The starting design was an antibody Fv that sat across two loops of the LTD domain of ifa-1, an intermediate filament protein from Caenorhabditis elegans.

Target sequence: SRQSFQRSAKGNVSIHEASPDGKFIVLQNTHRAKDEAIGEWKLKRRIDGKRENVYTLPRDFVLRAGKTLKIFARNQGVASPPDQLVYDAEDSFGSGNNVQTILFNKEGEERATHIQRQ

Starting design: VH: QVQLVQSGAEVKKPGSSVKVSCKASGYGLIDSFISWVRQAPGQGLEYLGYILSYANHLNYNDKFKGRVTITADKSTSTAYMELSSLRSEDTAVYYCARDEWSYYYEDSEVWGQGTMVTVSS VL: DVVMTQSPLSLPVTLGQPASISCRSSQSLLDSIGNTYLYWFQQRPGQSPRRLIYKVSNRDSGVPDRFSGSGSGTDFTLKISRVEAEDVGVYYCMQDLHTPPTFGQGTKLEIK

In silico complex, binder last:
């Protein structure tokens, strides 16, 4: 199916992929050397302007240079830190026609976005 | 072992462009950065930019603003660096280098053999 | 750009003796999570550069233990405890915290 999306990031951590069905989200550190401390940062996923799911990254989590972190919804994958984590709240981050996935730092500042429209 | 093999030496006129290739053997480009560095004769090293092909992410040294283009072809495991509007100051050996993530938190690195680009009228 | 300043630029050393190369950066290379992004490279005559040391003091695979790195903040040192013939070449420090990455001007190590 055709799907349009837009991504942006204000630093080295991007939302590389946000699956349309909400089964997983992939973060990536795009710097070739610098590690990024993203512990307690929040992923917020808003579905059609009506629902919002929030995942909080573990305290003290560091996303190493060049690495990805895949975060599965509940029952969609197996936790294998530091590469794979699980959002235990629901079996999906949510799906819909207009999906916004946004990464916020600890101060509540928007650091990366992944916006999908069908 | 991973090896990076670069295209051969080139002689160019001012104002033209050069495109240097860097082919990775043994591994694809998927989980690595390919960086480009040059060295003018008798001089030190100067960074040009890098590509992370998995993310389709590029980073360029602003000094070369608008003149350098870095690309990668995953199907052939080859990265490219193109430098346009060549000047005599661009005469240098151009290197590609590959970084590979280690799950033991150690970096590993491989350099190509270098490509001499001579810009003269 | 962050300026990396090496000294000495020319370093003649008698075989078997120690060698020491200093590198100073114009800005701190320490980040907020405690990493320091200082690297050392060796370029033997006629060869491509080779990384020796990453993040101040960590030797790359296959680098002899006679090479060691130290330092913090803006001041860094590469030491060779006993120079061997194959150590001839130019040594560069490099920083990779601030964009763009930048190299020192190089230190030419010669046997004599």
């Amino acid at each position: 199916s055709r799907q349009s999306f837009q991504r942006s990031a204000k630093g080295n951590v991007s939302i590389h992929e946000a699956s349309p069905d909400g089964k997983f989200i992939v973060l990536q550190n795009t710097h070739r050397a610098k590690d990024e401390a993203i512990g307690e940062w929040k992923l917020k996923r808003r579905i059609d302007g009506k629902r919002e799911n929030v995942y909080t990254l573990p305290r003290d989590f560091v996303l190493r240079a060049g690495k990805t972190l895949k975060i599965f919804a509940r029952n969609q994958g197996v936790a294998s830190p530091p590469d794979q984590l699980v959002y235990d709240a629901e079996d999906s981050f949510g799906s819909g026609n207009n999906v916004q996935t946004i990464l916020f730092n600890k101060e509540g500042e928007e650091r990366a976005t992944h916006i999908q429209r069908q | 072992q991973v090896q990076l093999v670069q295209s051969g030496a080139e002689v160019k006129k001012p104002g033209s462009s050069v495109k240097v290739s860097c082919k990775a053997s043994g591994y694809g480009l998927i989980d690595s950065f390919i960086s480009w560095v040059r060295q003018a004769p008798g001089q030190g090293l100067e960074y040009l930019g890098y590509i992370l092909s998995y993310a389709n992410h590029l980073n360029y040294n602003d000094k070369f603003k608008g003149r350098v283009t870095i690309t990668a072809d995953k199907s052939t495991s080859t990265a490219y660096m193109e430098l346009s509007s060549l000047r005599s100051e661009d005469t240098a050996v151009y290197y590609c280098a590959r970084d590979e993530w280690s799950y033991y938190y150690e970096d590993s690195e491989v350099w190509g053999q270098g490509t001499m680009v001579t810009v003269s009228s | 750009d962050v300026v990396m300043t090496q000294s000495p630029l020319s370093l003649p050393v008698t075989l078997g003796q120690p060698a020491s190369i200093s590198c100073r950066s114009s800005q701190s290379l320490l980040d907020s999570i405690g990493n320091t992004y200082l690297y050392w490279f060796q370029q033997r005559p006629g060869q491509s550069p080779r990384r020796l040391i990453y993040k101040v003091s960590n030797r790359d695979s296959g680098v002899p233990d006679r090479f060691s790195g130290s330092g913090s903040g803006t001041d860094f040192t590469l030491k060779i405890s006993r120079v061997e013939a194959e150590d001839v070449g130019v040594y560069y420090c490099m920083q990779d915290l601030h964009t763009p990455p930048t190299f020192g001007q190089g230190t030419k190590l010669e046997i004599k």

Every structure and binding outcome here was computed rather than measured. Residues are numbered sequentially along each chain, not by an antibody scheme.

Target R32 lay at the center, forming salt bridges with heavy-chain D99 and light-chain D96 and resting against heavy-chain F33 and Y50. The heavy chain also covered target T30, H31, G66 and K67 and nearby strand residues, while the light chain met target A33, K34, D35 and A37. This design served as the first running best.

Variant 1 changed W to F at heavy-chain position 101, in CDR-H3, where tryptophan had leaned on target K67. The edit had a neutral influence on predicted binding and was not kept. Phenylalanine touched target G66 and K67, suggesting that a smaller ring could do the same job.

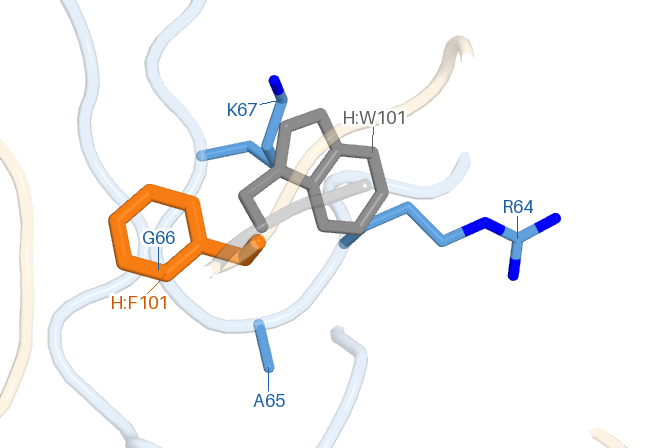
Heavy-chain W to F at position 101, with the old side chain gray, the new one orange, and target R64, A65, G66 and K67 blue. Here and below, any dashes link polar atoms that lie close in one sampled model; a bond that most other predictions lack is treated as absent in the text.

Variant 2 combined H to T at heavy-chain position 57 with M to E at light-chain position 94 and P to Y at light-chain position 101. Histidine had contacted target T30, proline had grazed target R32, and methionine had no steady target partner. For predicted binding, the combination was very harmful. No reliable bound arrangement emerged, so the loss could not be traced to one edit.

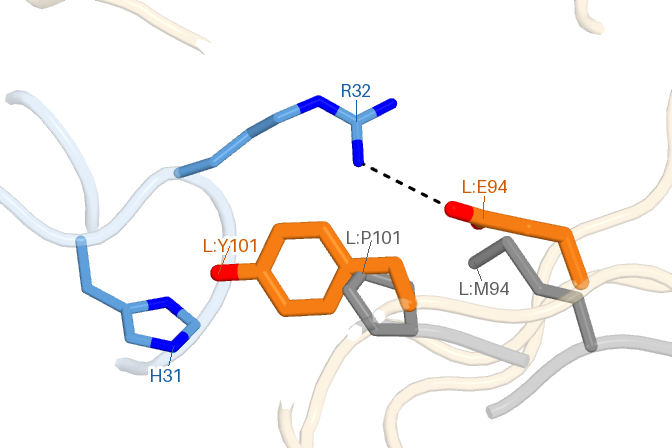
Light-chain P to Y at position 101 and M to E at position 94, with target H31 and R32.

Variant 3 changed D to E at light-chain position 96, in CDR-L3, where aspartate had paired with target R32 and touched target A33. Relative to the running best, it was predicted to bind about the same, and was set aside. Glutamate kept both interactions and also reached target H31, so the salt bridge apparently tolerated a longer acid.

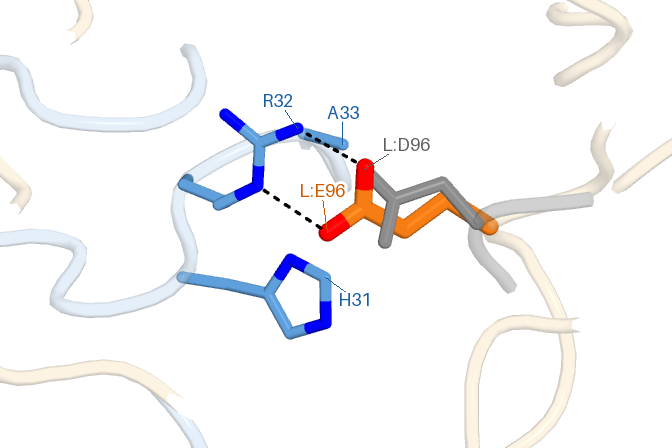
Light-chain D to E at position 96, with target H31, R32 and A33.

Variant 4 changed Y to W at both heavy-chain position 50 and light-chain position 37, and K to H at light-chain position 55. The tyrosines had hydrogen-bonded to the backbones of target T30 and D35, respectively, and lysine had formed a salt bridge with target D35. Together the edits strongly disfavored predicted binding. The antibody could not be placed with confidence, perhaps because two hydroxyls and a positive charge disappeared at once.

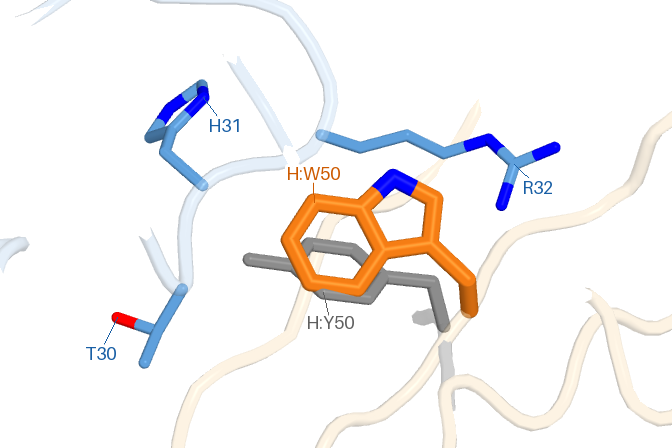
Heavy-chain Y to W at position 50, with target T30, H31 and R32.

Variant 5 changed Y to I at heavy-chain position 54, in CDR-H2, where tyrosine had lain against target strand residues H16, Q28 and T68. For predicted binding, the edit was slightly beneficial, and this became the running best. Isoleucine only brushed target H16 and Q28, while heavy-chain Y47 gained contact with target R32. Shedding the bulky ring may have let the antibody settle a little better.

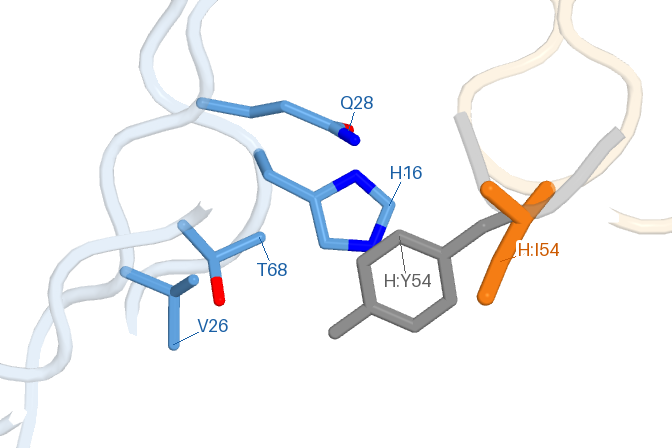
Heavy-chain Y to I at position 54, with target H16, V26, Q28 and T68.

Variant 6 combined Y to A at heavy-chain position 50 with K to L at light-chain position 55 and D to E at light-chain position 96. Tyrosine had held target T30 and R32, lysine target D35, and aspartate target R32. It was predicted to bind far worse than the running best, and its placement was uncertain. Since the glutamate alone had been neutral, suspicion fell on losing the tyrosine, the lysine or both.

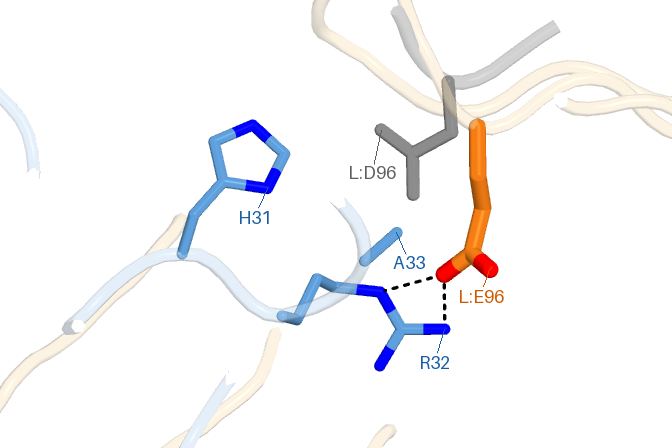
Light-chain D to E at position 96, beside target H31, R32 and A33.

Variant 7 changed F to Y at heavy-chain position 33, S to Q at heavy-chain position 102, and Y to F at light-chain position 37. Phenylalanine had nestled among target T30, H31, R32 and G66, serine had no lasting target contact, and tyrosine had bonded to the target D35 backbone. These edits strongly disfavored modelled binding, leaving no dependable structure. Adding a hydroxyl in a snug site or removing a bonded one could each have been costly.

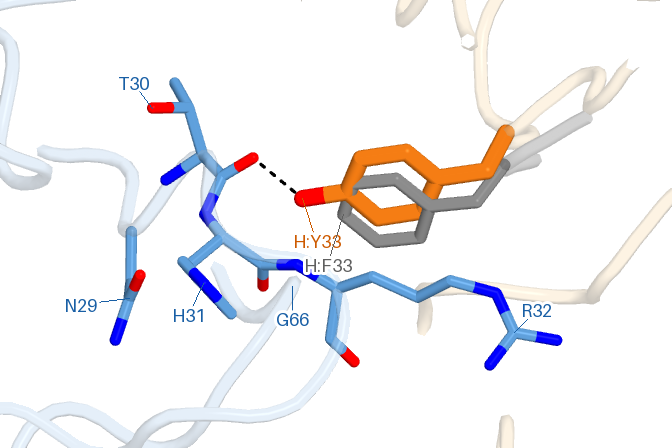
Heavy-chain F to Y at position 33, with target N29 through R32 and G66.

Variant 8 changed S to E at heavy-chain position 35, H to Y at heavy-chain position 57, and I to Y at light-chain position 33. Serine had skimmed target R32, histidine had met target T30, and isoleucine had covered target D35, A37 and V62. For computed binding, the set was very harmful. All three side chains grew, so crowding was plausible, but there was no trustworthy structure to check.

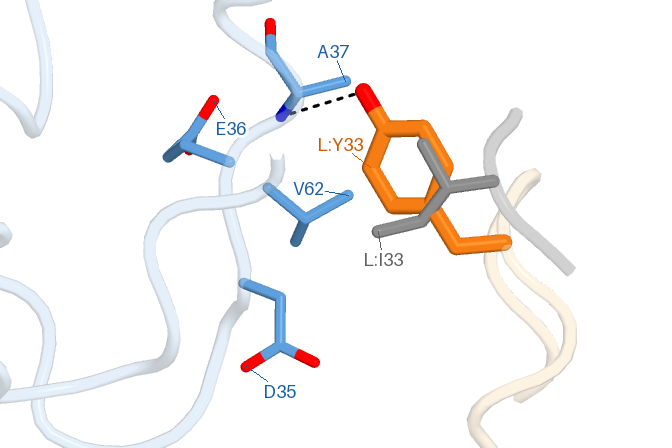
Light-chain I to Y at position 33, with target D35, E36, A37 and V62.

Variant 9 isolated H to T at heavy-chain position 57, where histidine had rested on target T30. Relative to the running best, it was expected to bind worse. Threonine still touched target T30, and elsewhere hydrogen bonds were both gained and lost, so the contacts did not explain the decline.

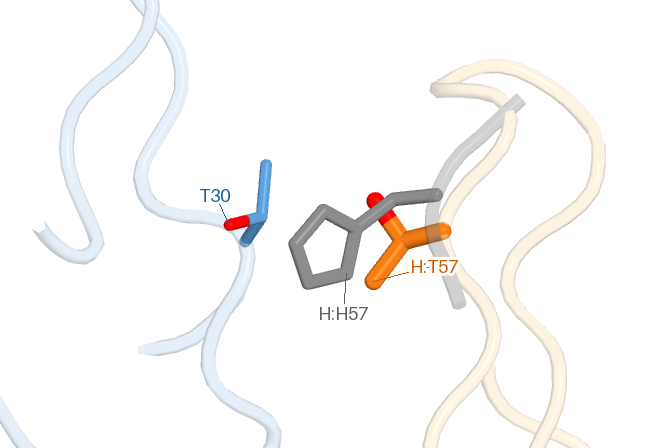
Heavy-chain H to T at position 57, with target T30.

Variant 10 changed A to Y at heavy-chain position 55, where alanine had lightly touched target R7, H16, Q28 and T30. This single edit strongly disfavored predicted binding. No convincing bound arrangement remained, and the likeliest reading was that a large ring did not fit so close to the target's strands.

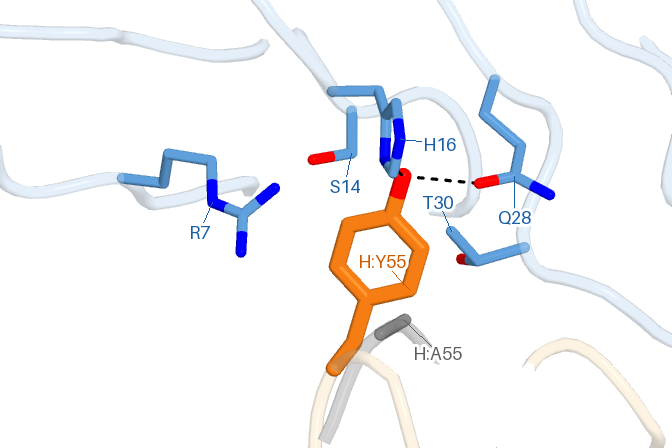
Heavy-chain A to Y at position 55, with the old binder overlaid on the new pose, near target R7, S14, H16, Q28 and T30.

Variant 11 changed P to L at light-chain position 101, in CDR-L3, where proline had scarcely reached target R32. For predicted binding, the edit was beneficial, and it joined the running best. Leucine pressed against target R32, which exchanged its contacts with heavy-chain Y47 for a hydrogen bond to heavy-chain S35. The longer aliphatic side chain probably filled space beside the arginine.

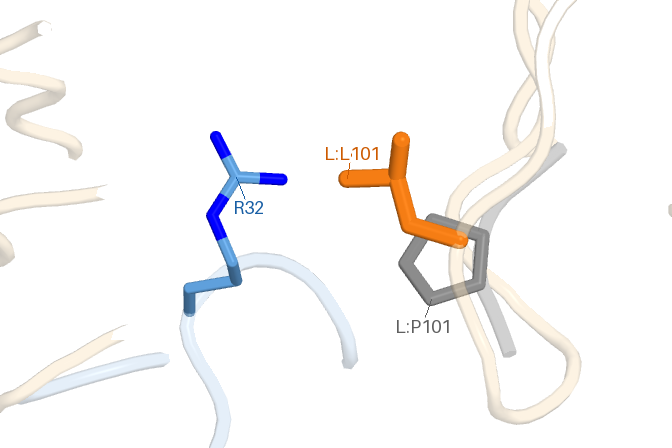
Light-chain P to L at position 101, with target R32.

Variant 12 changed L to N at heavy-chain position 52, A to H at heavy-chain position 55, and K to W at light-chain position 55. Both heavy-chain residues had grazed target Q28 and T30, and lysine had paired with target D35. Relative to the running best, it was predicted to bind far worse. Its position on the target was unreliable, and crowding or the missing salt bridge were possible causes.

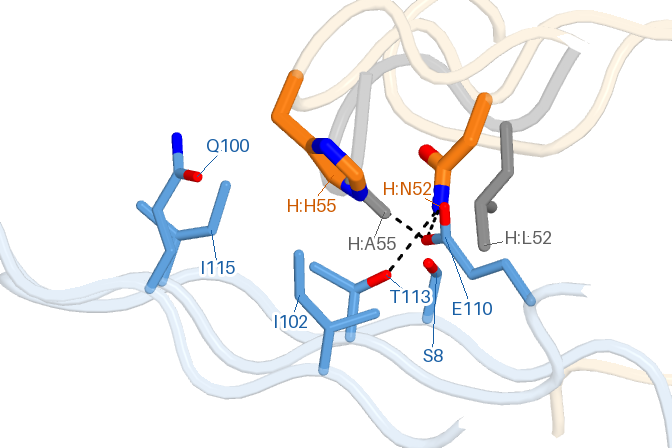
Heavy-chain A to H at position 55 and L to N at position 52, with the old binder overlaid on the new pose, near target S8, Q100, I102, E110, T113 and I115.

Variant 13 made three heavy-chain edits: I to T at position 30, S to V at position 53, and W to K at position 101. The first two sites had no steady target contact, and tryptophan by now only brushed target A65. The edits favored predicted binding, and all three were carried forward. Lysine hydrogen-bonded to the target R32 backbone, lay against target A65, and bonded through its own backbone to target K67. A flexible donor plausibly suited these loops, though no variant isolated its contribution.

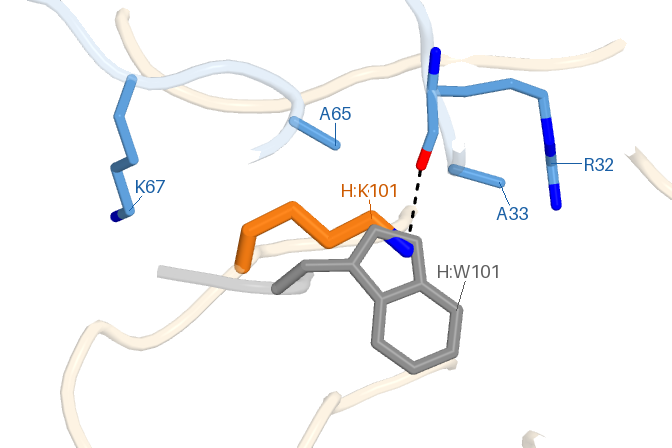
Heavy-chain W to K at position 101, with target R32, A33, A65 and K67.

Variant 14 isolated Y to W at light-chain position 37, in CDR-L1, where tyrosine had covered target A33 and K34 and bonded to the target D35 backbone. For modelled binding, the edit was very harmful. Tryptophan retained only target A33, and several heavy-chain contacts shifted. The larger ring apparently could not replace the hydroxyl's bond or the tyrosine's fit.

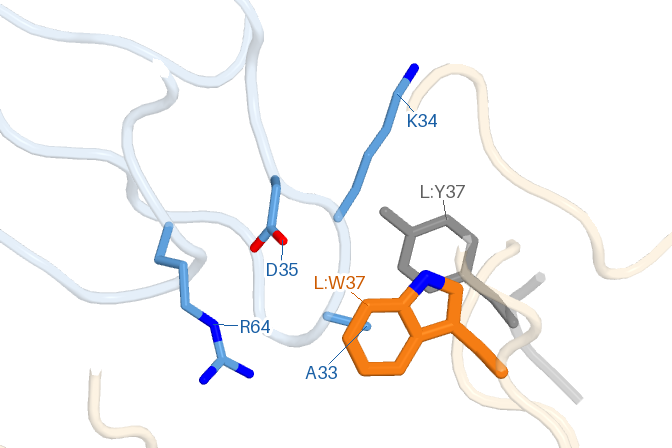
Light-chain Y to W at position 37, with target A33, K34, D35 and R64.

Variant 15 changed I to H at heavy-chain position 54, where isoleucine had skimmed target H16 and Q28. It was expected to bind about as well as the running best, and was not kept. Histidine hydrogen-bonded to target Q28, but lost packing at heavy-chain L52 and light-chain I33 may have offset the gain.

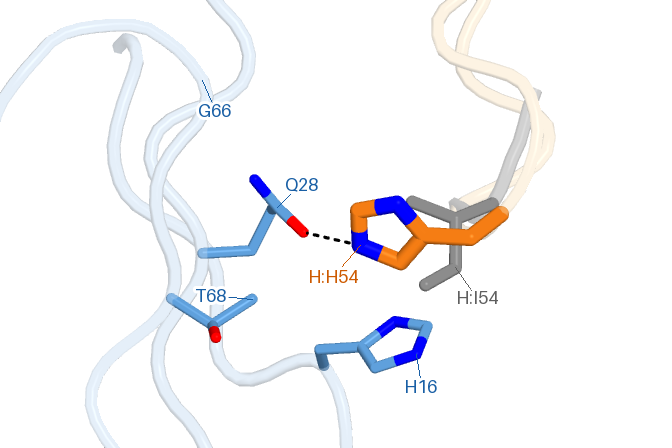
Heavy-chain I to H at position 54, with target H16, Q28, G66 and T68.

Variant 16 changed I to L at light-chain position 33, where isoleucine had lain along target D35, E36 and A37. The edit had a neutral influence on computed binding and was left out. Leucine met target D35, A37 and V62, probably an equivalent patch. New salt bridges, from heavy-chain E106 to target R64 and from light-chain D31 to target K34, brought no evident benefit.

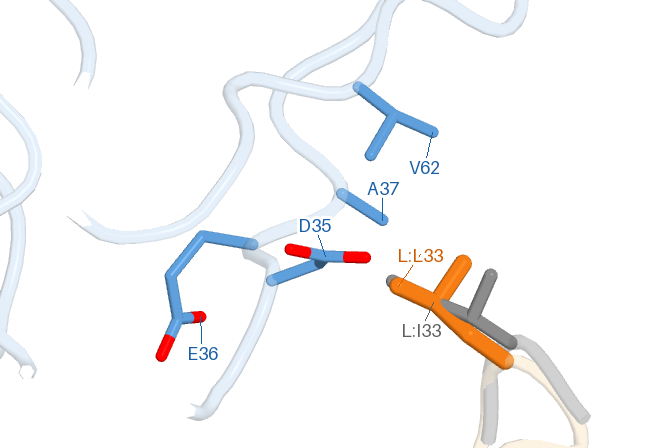
Light-chain I to L at position 33, with target D35, E36, A37 and V62.

Variant 17 changed H to N at heavy-chain position 57, where histidine still rested on target T30. For predicted binding, the edit was harmful. Asparagine kept that contact, as threonine had, so the cause was unclear, although both results hinted that the histidine ring fitted better than a smaller polar group.

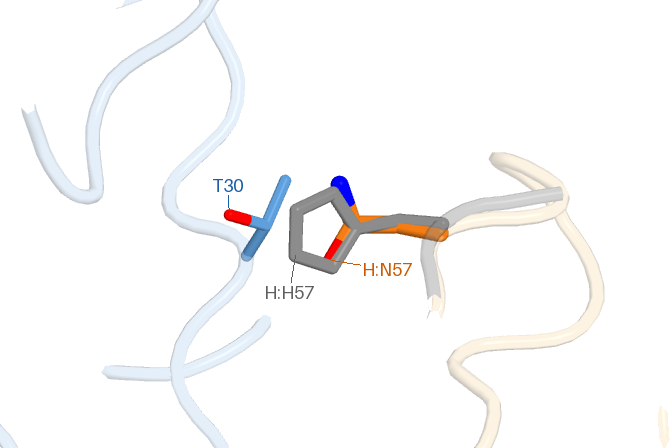
Heavy-chain H to N at position 57, with target T30.

The overall best was variant 13, which had a confidently modelled interface and was predicted to bind far better than the start. It carried heavy-chain T30, V53, I54 and K101, together with light-chain L101.

Final design: VH: QVQLVQSGAEVKKPGSSVKVSCKASGYGLTDSFISWVRQAPGQGLEYLGYILVIANHLNYNDKFKGRVTITADKSTSTAYMELSSLRSEDTAVYYCARDEKSYYYEDSEVWGQGTMVTVSS VL: DVVMTQSPLSLPVTLGQPASISCRSSQSLLDSIGNTYLYWFQQRPGQSPRRLIYKVSNRDSGVPDRFSGSGSGTDFTLKISRVEAEDVGVYYCMQDLHTPLTFGQGTKLEIK

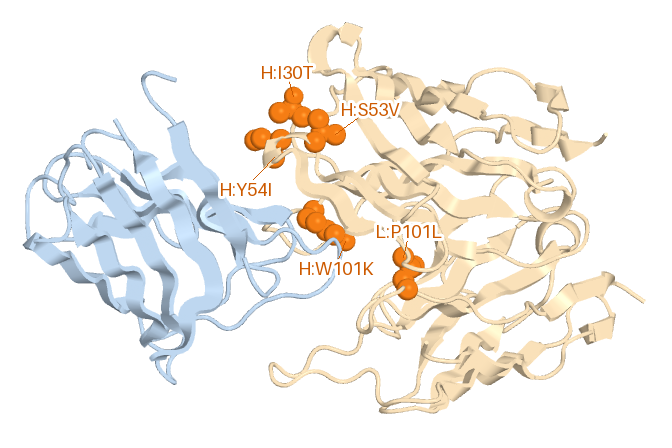
The whole final complex, with the target pale blue, the binder pale orange, and side chains that differ from the start as orange spheres.

The predictions favored a binder that enclosed target R32 with both charge and packing. In the best design, the acids were light-chain D96 and heavy-chain E109, the latter taking the role first held by heavy-chain D99. Heavy-chain F33 and Y50 supplied rings, heavy-chain S35 a hydrogen bond, and leucine was preferred to proline at light-chain position 101. Around target D35, the favored arrangement kept light-chain Y37 for the backbone bond, N35 for another hydrogen bond and K55 for the salt bridge, with isoleucine or leucine at light-chain position 33.

On the heavy chain, the predictions favored histidine at position 57, a small residue at 55, and isoleucine or histidine at 54. Lysine at heavy-chain position 101 looked suitable, though it was tested only alongside other edits. The clearest things to avoid were tryptophan at light-chain position 37, tyrosine at heavy-chain position 55, and threonine or asparagine at heavy-chain position 57. Replacing heavy-chain F33, heavy-chain Y50 or light-chain K55 also looked risky, but that evidence came only from combined edits.